Nanobody mutations against a bacterial plasmid stabilization system protein

This site asks a binder to cover aromatic and aliphatic side chains while accommodating the lysines and glutamates among them. It spans several strands and adjoining loops of a bacterial plasmid stabilization system protein. All structures and binding outcomes here are computed, not measured.

Target: MNLEKNWELKIDPGVYKDLSKIPKNYATKIWDAISYFSNSPYSGDIEKIKGEVNLWRRRVGVYRIFYEIYPKVNFIHILWIERRSSKTY

Starting nanobody: QVQLQESGGGLVQAGGSLRLSCAASGFIFSIYLMGWYRQAPGKEREFVAAITRRGATLYADSVKGRFTISRDNAKNTVYLQMNSLKPEDTAVYYCAAHLARYGEEYDYWGQGTQVTVSS

The two are predicted to dock like this:
Amino acid sequence: MNLEKNWELKIDPGVYKDLSKIPKNYATKIWDAISYFSNSPYSGDIEKIKGEVNLWRRRVGVYRIFYEIYPKVNFIHILWIERRSSKTY
Amino acid sequence: QVQLQESGGGLVQAGGSLRLSCAASGFIFSIYLMGWYRQAPGKEREFVAAITRRGATLYADSVKGRFTISRDNAKNTVYLQMNSLKPEDTAVYYCAAHLARYGEEYDYWGQGTQVTVSS
Repeated sequence: MNLEKNWELKIDPGVYKDLSKIPKNYATKIWDAISYFSNSPYSGDIEKIKGEVNLWRRRVGVYRIFYEIYPKVNFIHILWIERRSSKTY
Repeated sequence: QVQLQESGGGLVQAGGSLRLSCAASGFIFSIYLMGWYRQAPGKEREFVAAITRRGATLYADSVKGRFTISRDNAKNTVYLQMNSLKPEDTAVYYCAAHLARYGEEYDYWGQGTQVTVSS
């Protein structure tokens, strides 16, 4: 892959379904975060998921974006969005 | 021992088609990014296509619309369907497997298969 270019971003169709269920103001913030991944997938509040193969999450408020990073080919695959779980009392 | 074995190369007339196969063994195929690269004489190896574990595909601009990468995890095989071949597609084609996991990077390469496109 040509490393002189921004990251190629593919968005799983399920992400659009997930976004449609989220209040519009939060969905806009999540979409802004996703759009920025083409500049860098490593910025923001991110964590690599233990026990998973190449799976990452990025927090945006009470929501998390799940994605895979493929540095060898400068590629990012956005997979799904979910709301952060609350601790149980 | 990891093995990547390419097949399906050969001589074809311009405008023709070929299908490359890459049979893999010695690693967990289903979790790897699988790719095809090519190297023409006197040139650097260049990226052609890749397919992720989840089936998302990537293509170099020079082959987009003409080449299709696919994988069959049950057969541990990745394919490259090459249509509308041009003389500039002449190269040795290499299958590759890439994984980054637990702070480790794993890159495996096949021995290559020659594709020659005559005018």

In the starting model, CDR2 lies against the target's strands, while CDR1 and CDR3 reach the loops carrying target V53 and K72. Each variant is built on the best design so far, the incumbent, and compared with it. All mutations are in the binder.

1. R53W and Y102N replace an arginine salt-bridged to target E68 and a tyrosine that grazes target K48 and G51. Judged against the incumbent, they confer about the same predicted binding and are not kept. W53 hydrogen-bonds to target E68 and Y70, perhaps offsetting the lost bridge, while N102 only brushes G51.

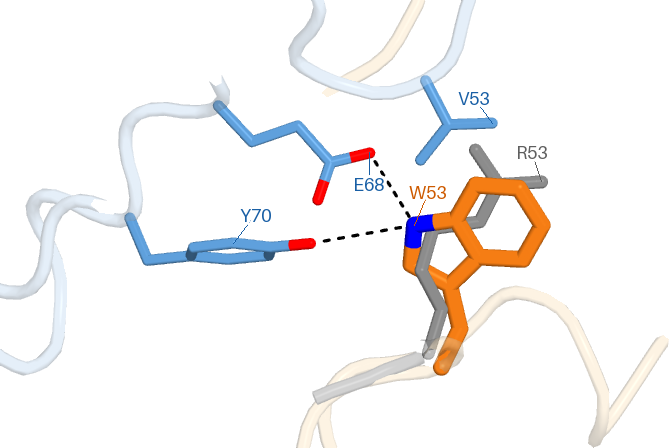
R53W near target V53, E68 and Y70, with the old side chain gray, the new one orange and target residues blue. The close-ups each come from a single predicted structure, whose polar contacts are dashed; the description keeps to bonds found in a majority of the models.

2. L33V and L58V shorten two leucines, the first resting on target Y70 and V73, the second on V73 and F75. The pair likely disfavors complex formation and is dropped. No reliable binding pose emerges. Valine may not reach this hydrophobic patch, though neither mutation can be blamed alone.

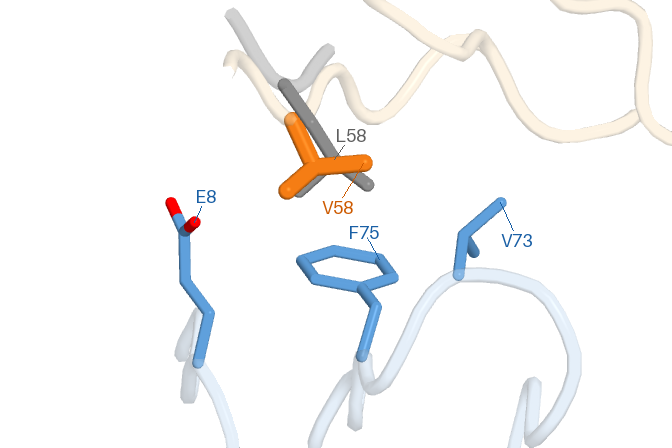
L58V near target E8, V73 and F75.

3. R54Y replaces an arginine that lies against target E68, H77 and L79 and forms a salt bridge with E68. The change seems to hurt predicted binding, so R54 stays. The model cannot place the binder confidently, possibly because the charge pair is gone.

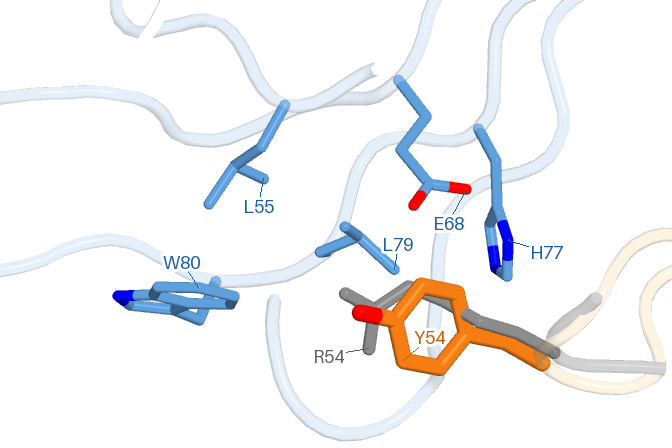
R54Y near target E68, H77 and L79.

4. R54T removes the same arginine, and T57L alters a residue whose backbone hydrogen-bonds to target K10. The variant shows greatly reduced predicted binding and is discarded. Its pose is uncertain. Threonine lacks the reach and charge to pair with E68, but T57L may also contribute.

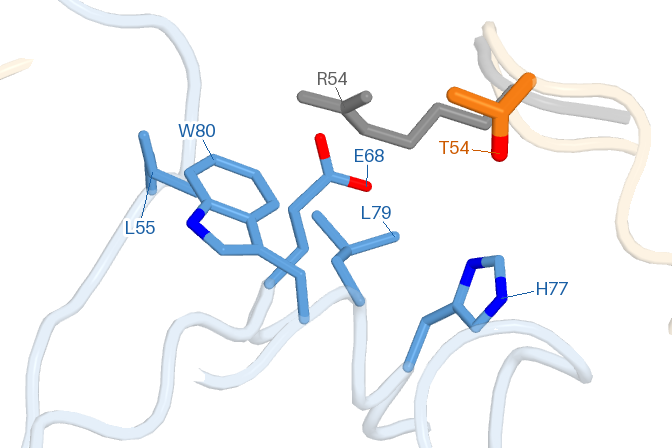
R54T near target E68, H77 and L79.

5. H98T replaces a CDR3 histidine resting against target K72. Relative to the incumbent, it confers diminished predicted binding, and H98 stays. With no dependable pose, one can only infer that threonine covers the lysine less well than a ring does.

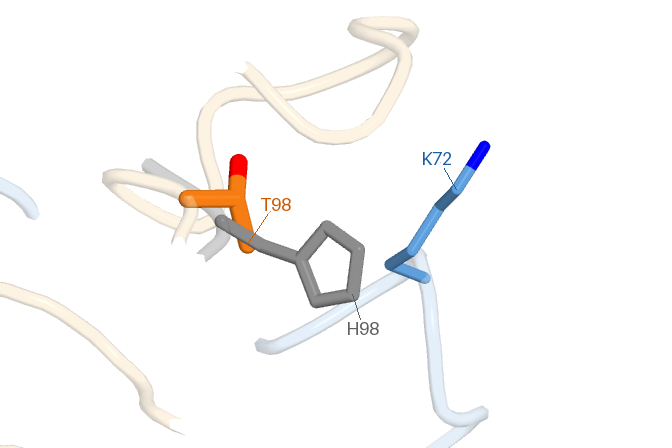
H98T beside target K72.

6. R54I puts a hydrophobic residue in place of the arginine contacting target E68, H77 and L79. It likely disfavors complex formation and is dropped. The pose is unresolved, but nonpolar surface alone appears insufficient here.

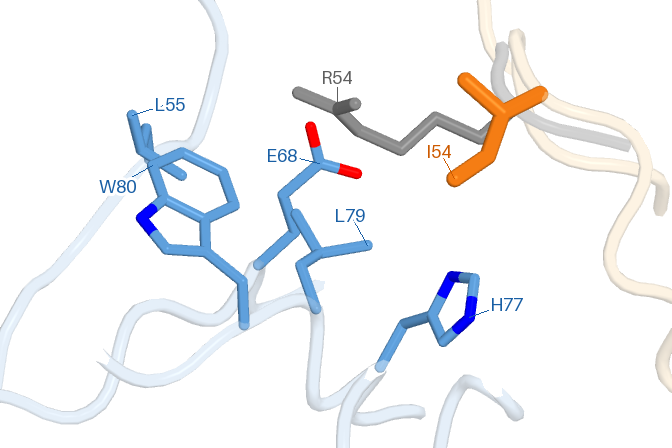
R54I near target E68, H77 and L79.

7. R54D reverses the charge of the residue paired with target E68. The change seems to hurt predicted binding badly and is rejected. No convincing complex results, plausibly because the two carboxylates repel.

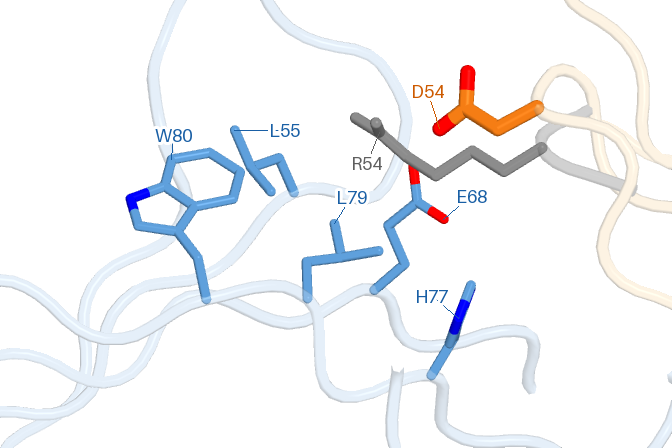
R54D near target E68, H77 and L79.

8. T52R and A100L enlarge a threonine seated on target Y70 and F75 and an alanine just reaching target K48 and N54. The variant shows much weaker predicted binding and is set aside. Its placement is unreliable. Arginine may crowd the aromatic patch, although its effect cannot be separated from the leucine's.

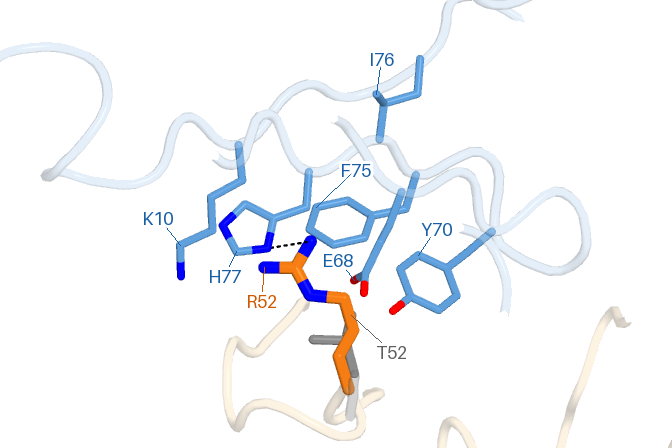
T52R near target Y70, F75 and H77.

9. T52N and Y102D change the threonine on target Y70 and F75 and the tyrosine skimming target K48 and G51. They confer improved predicted binding, and this variant becomes the incumbent. N52 keeps both aromatic contacts and hydrogen-bonds to target H77, while D102 hydrogen-bonds to the G51 backbone. These bonds, with a new contact from binder L99 to target V53, apparently outweigh the loss of binder I31's packing, R53's salt bridge and T57's backbone bond.

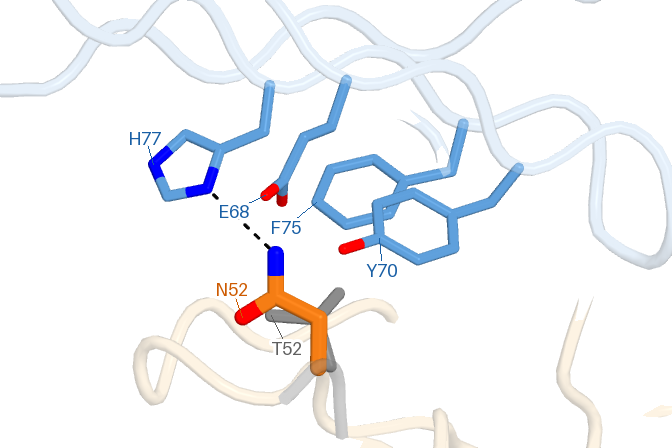
T52N near target Y70, F75 and H77.

10. R54Q substitutes a neutral amide for the arginine bridging to target E68. It likely disfavors complex formation and is not kept. Q54 still lies against target H77 and L79 but loses E68, which points to the charge pair as the missing contribution.

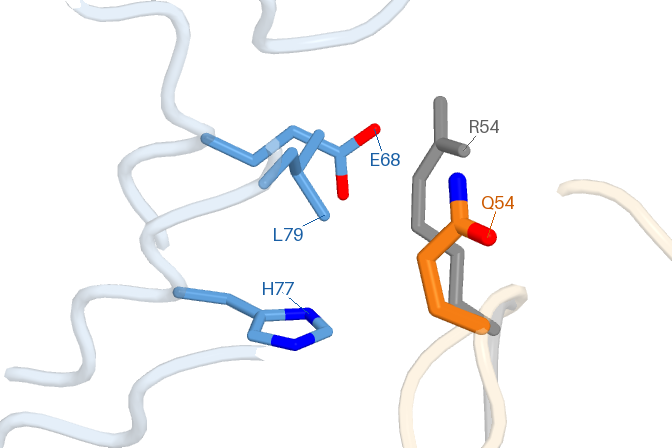
R54Q near target E68, H77 and L79.

11. A56L enlarges a CDR2 alanine tucked against target F75 and H77. The change seems to hurt predicted binding, so A56 stays. Leucine retains both contacts and adds target K10, so the contacts alone do not explain the decline.

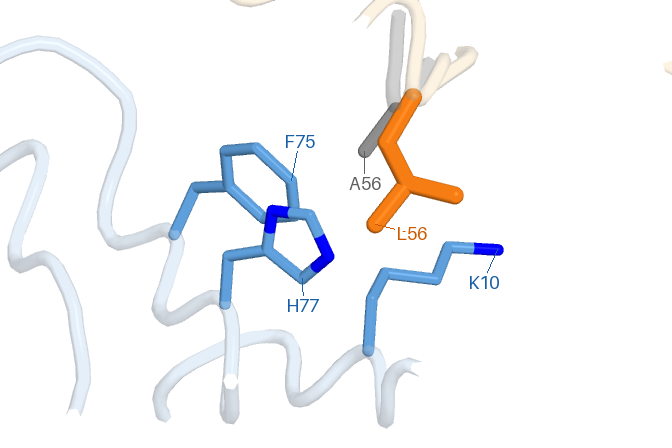
A56L near target K10, F75 and H77.

12. R53N and R54Y replace adjacent arginines, the first now only grazing target V53, E68 and Y70, the second salt-bridged to E68. The variant shows sharply reduced predicted binding and is discarded. N53 hydrogen-bonds to Y70, and Y54 keeps the old packing and hydrogen-bonds to E68, while binder D102 loses its bond to target G51. Neutral hydrogen bonds seem a poor substitute for positive charge beside this glutamate.

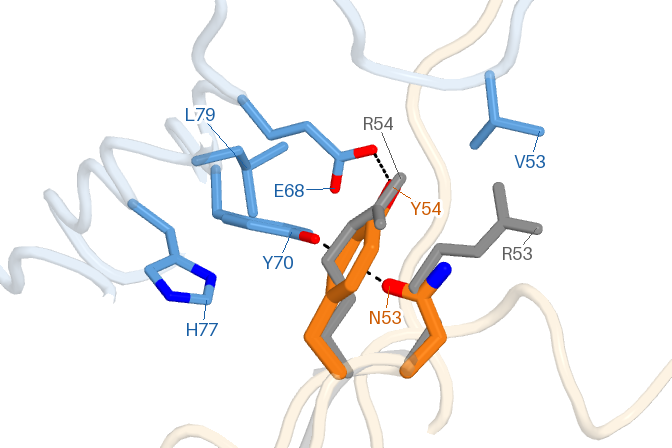
R53N and R54Y near target E68, Y70, H77 and L79.

13. A100E and E105D alter CDR3 residues in marginal contact, the alanine with target K48 and N54 and the glutamate with target K72. Against the incumbent they confer improved predicted binding, and both are carried forward. E100 lies along K48, forms a salt bridge with it and uses its backbone to hydrogen-bond to N54. Binder R101 also settles on target G51. D105 remains peripheral, so E100 is the likelier contributor, though it is not tested alone.

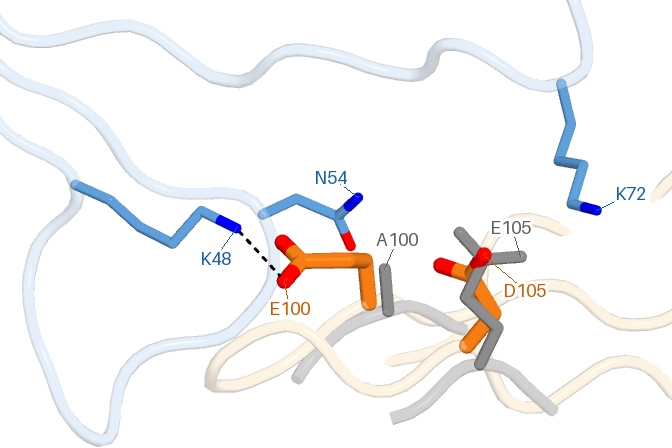
A100E and E105D with target K48, N54 and K72.

14. R53S and R101L remove one arginine loosely touching target V53, E68 and Y70 and another resting on target G51. Together they likely disfavor complex formation and are dropped. S53 hardly reaches Y70, L101 moves onto V53, and binder E100 loses its packing against target K48 and one bond to N54. A shifted CDR3 may account for the cost.

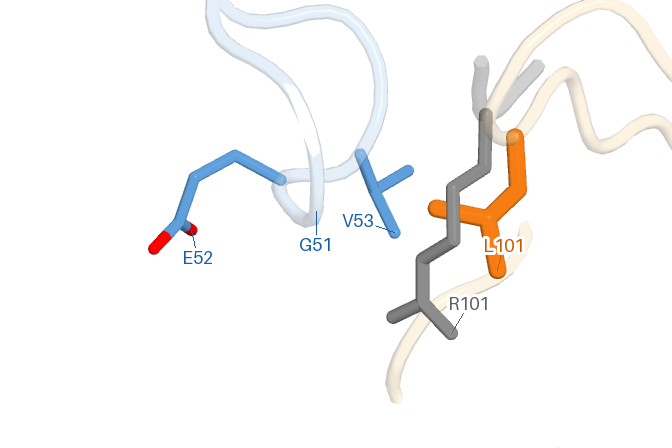
R101L near target G51, E52 and V53.

15. L33V and R101S shrink the leucine on target Y70 and V73 and the arginine on target G51. The changes seem to hurt predicted binding severely and are rejected. V33 loses V73, S101 makes no stable contact, and binder L99 and E100 let go of target V53 and K48, respectively. New salt bridges, from binder R53 to target E68 and binder D105 to target K72, apparently cannot compensate.

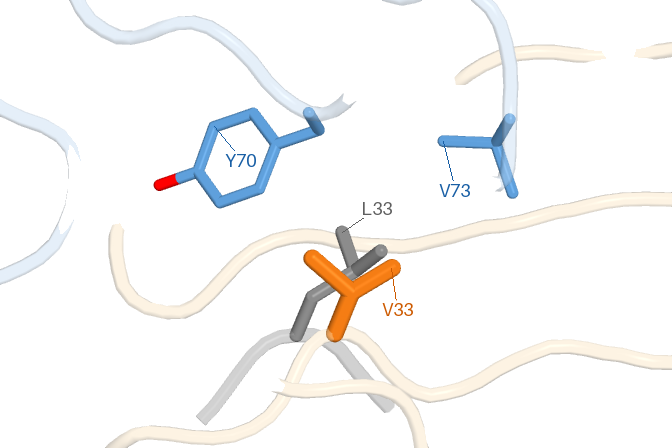
L33V near target Y70 and V73.

16. N52T restores threonine where asparagine contacts target Y70 and F75 and hydrogen-bonds to H77. The variant shows reduced predicted binding, so N52 stays. Threonine keeps the aromatic contacts but lacks the H77 bond. Binder I31 and T57 regain their original contacts, while E100 and R101 lose some of theirs. This single reversal isolates a benefit of asparagine, probably arising from its hydrogen bond and the way it seats the binder.

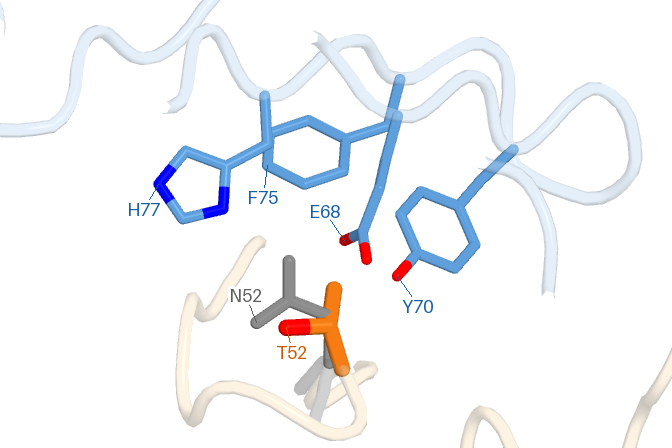
N52T near target Y70, F75 and H77.

17. L99A trims a CDR3 leucine lying against target V53. Judged against the incumbent, it confers improved predicted binding and is adopted. A99 only skims target V53 and N54, but binder R101 now spreads over target E52 and V53. Binder R54 loses its packing against target E68 yet keeps the salt bridge. Removing bulk may let CDR3 fit the target loop better.

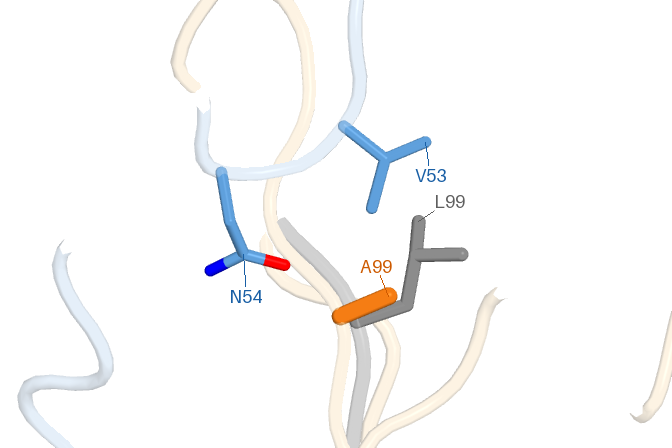
L99A near target V53 and N54.

18. L33T and D105W replace the leucine on target Y70 and V73 and an aspartate just within reach of target K72. They likely disfavor complex formation strongly and are dropped. T33 loses V73, while W105 contacts target N54, Y70, P71 and K72. Binder R53 gains contacts too, but E100 loses its N54 bonds and its packing against target K48. Either the uncovered valine or a displaced CDR3 could outweigh the gains.

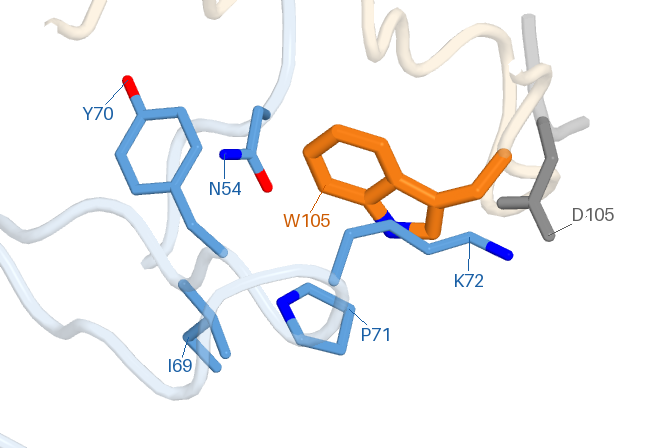
D105W near target N54, Y70, P71 and K72.

19. L33T and N52G change the leucine on target Y70 and V73 and the asparagine engaging target Y70, F75 and H77. The pair seems to hurt predicted binding greatly, and the incumbent stands. No trustworthy pose emerges, perhaps because both mutations strip contact from the same aromatic patch.

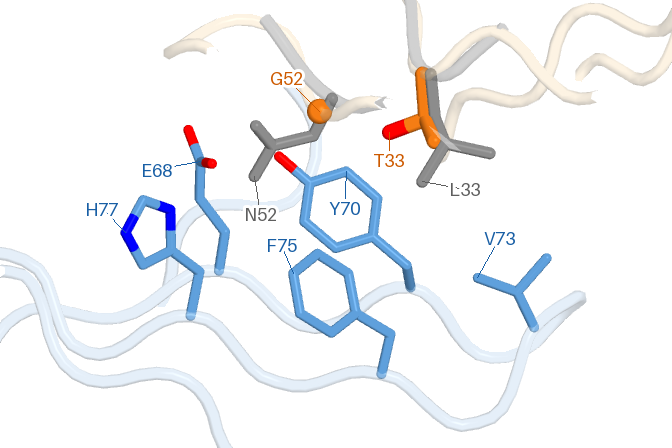
L33T and N52G near target Y70, V73, F75 and H77.

The best design is variant 17, which carries T52N, L99A, A100E, Y102D and E105D. It is predicted to bind far better than the starting nanobody, with a confidently modelled interface.

Final nanobody: QVQLQESGGGLVQAGGSLRLSCAASGFIFSIYLMGWYRQAPGKEREFVAAINRRGATLYADSVKGRFTISRDNAKNTVYLQMNSLKPEDTAVYYCAAHAERDGEDYDYWGQGTQVTVSS

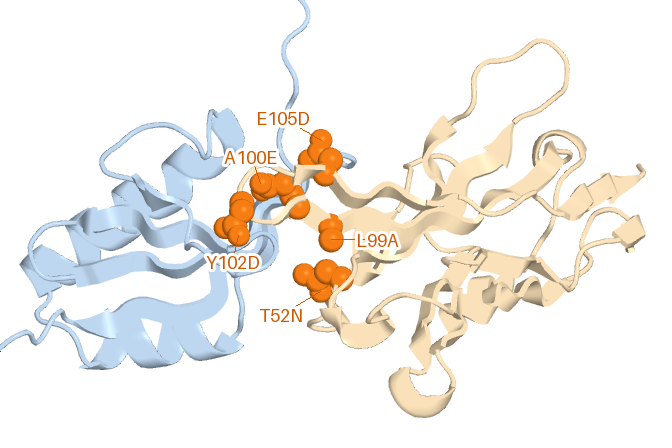
The final complex, with the target pale blue, the binder pale orange and side chains that differ from the start as orange spheres.

On the target's strands, the predictions favor arginine at binder position 54, paired with target E68, and asparagine at 52, bonded to target H77. Alanine suits position 56 better than leucine. Binder L33 and L58 cover the patch formed by target Y70, V73 and F75. Every variant that shortens either fares worse, although each carries two mutations.

In CDR3, the predictions favor histidine at 98 against target K72 and a small residue at 99. They also support binder E100 facing target K48 and N54, with R101 and D102 along the target's G51 loop, though that evidence comes from paired mutations. Binder D107 forms a salt bridge with target K72 but is never varied.

The changes to avoid are neutral or acidic residues at 54, smaller side chains over the hydrophobic patch, and mutations that pull binder E100 from its partners. Extra contacts from a bulkier side chain do not by themselves predict better binding.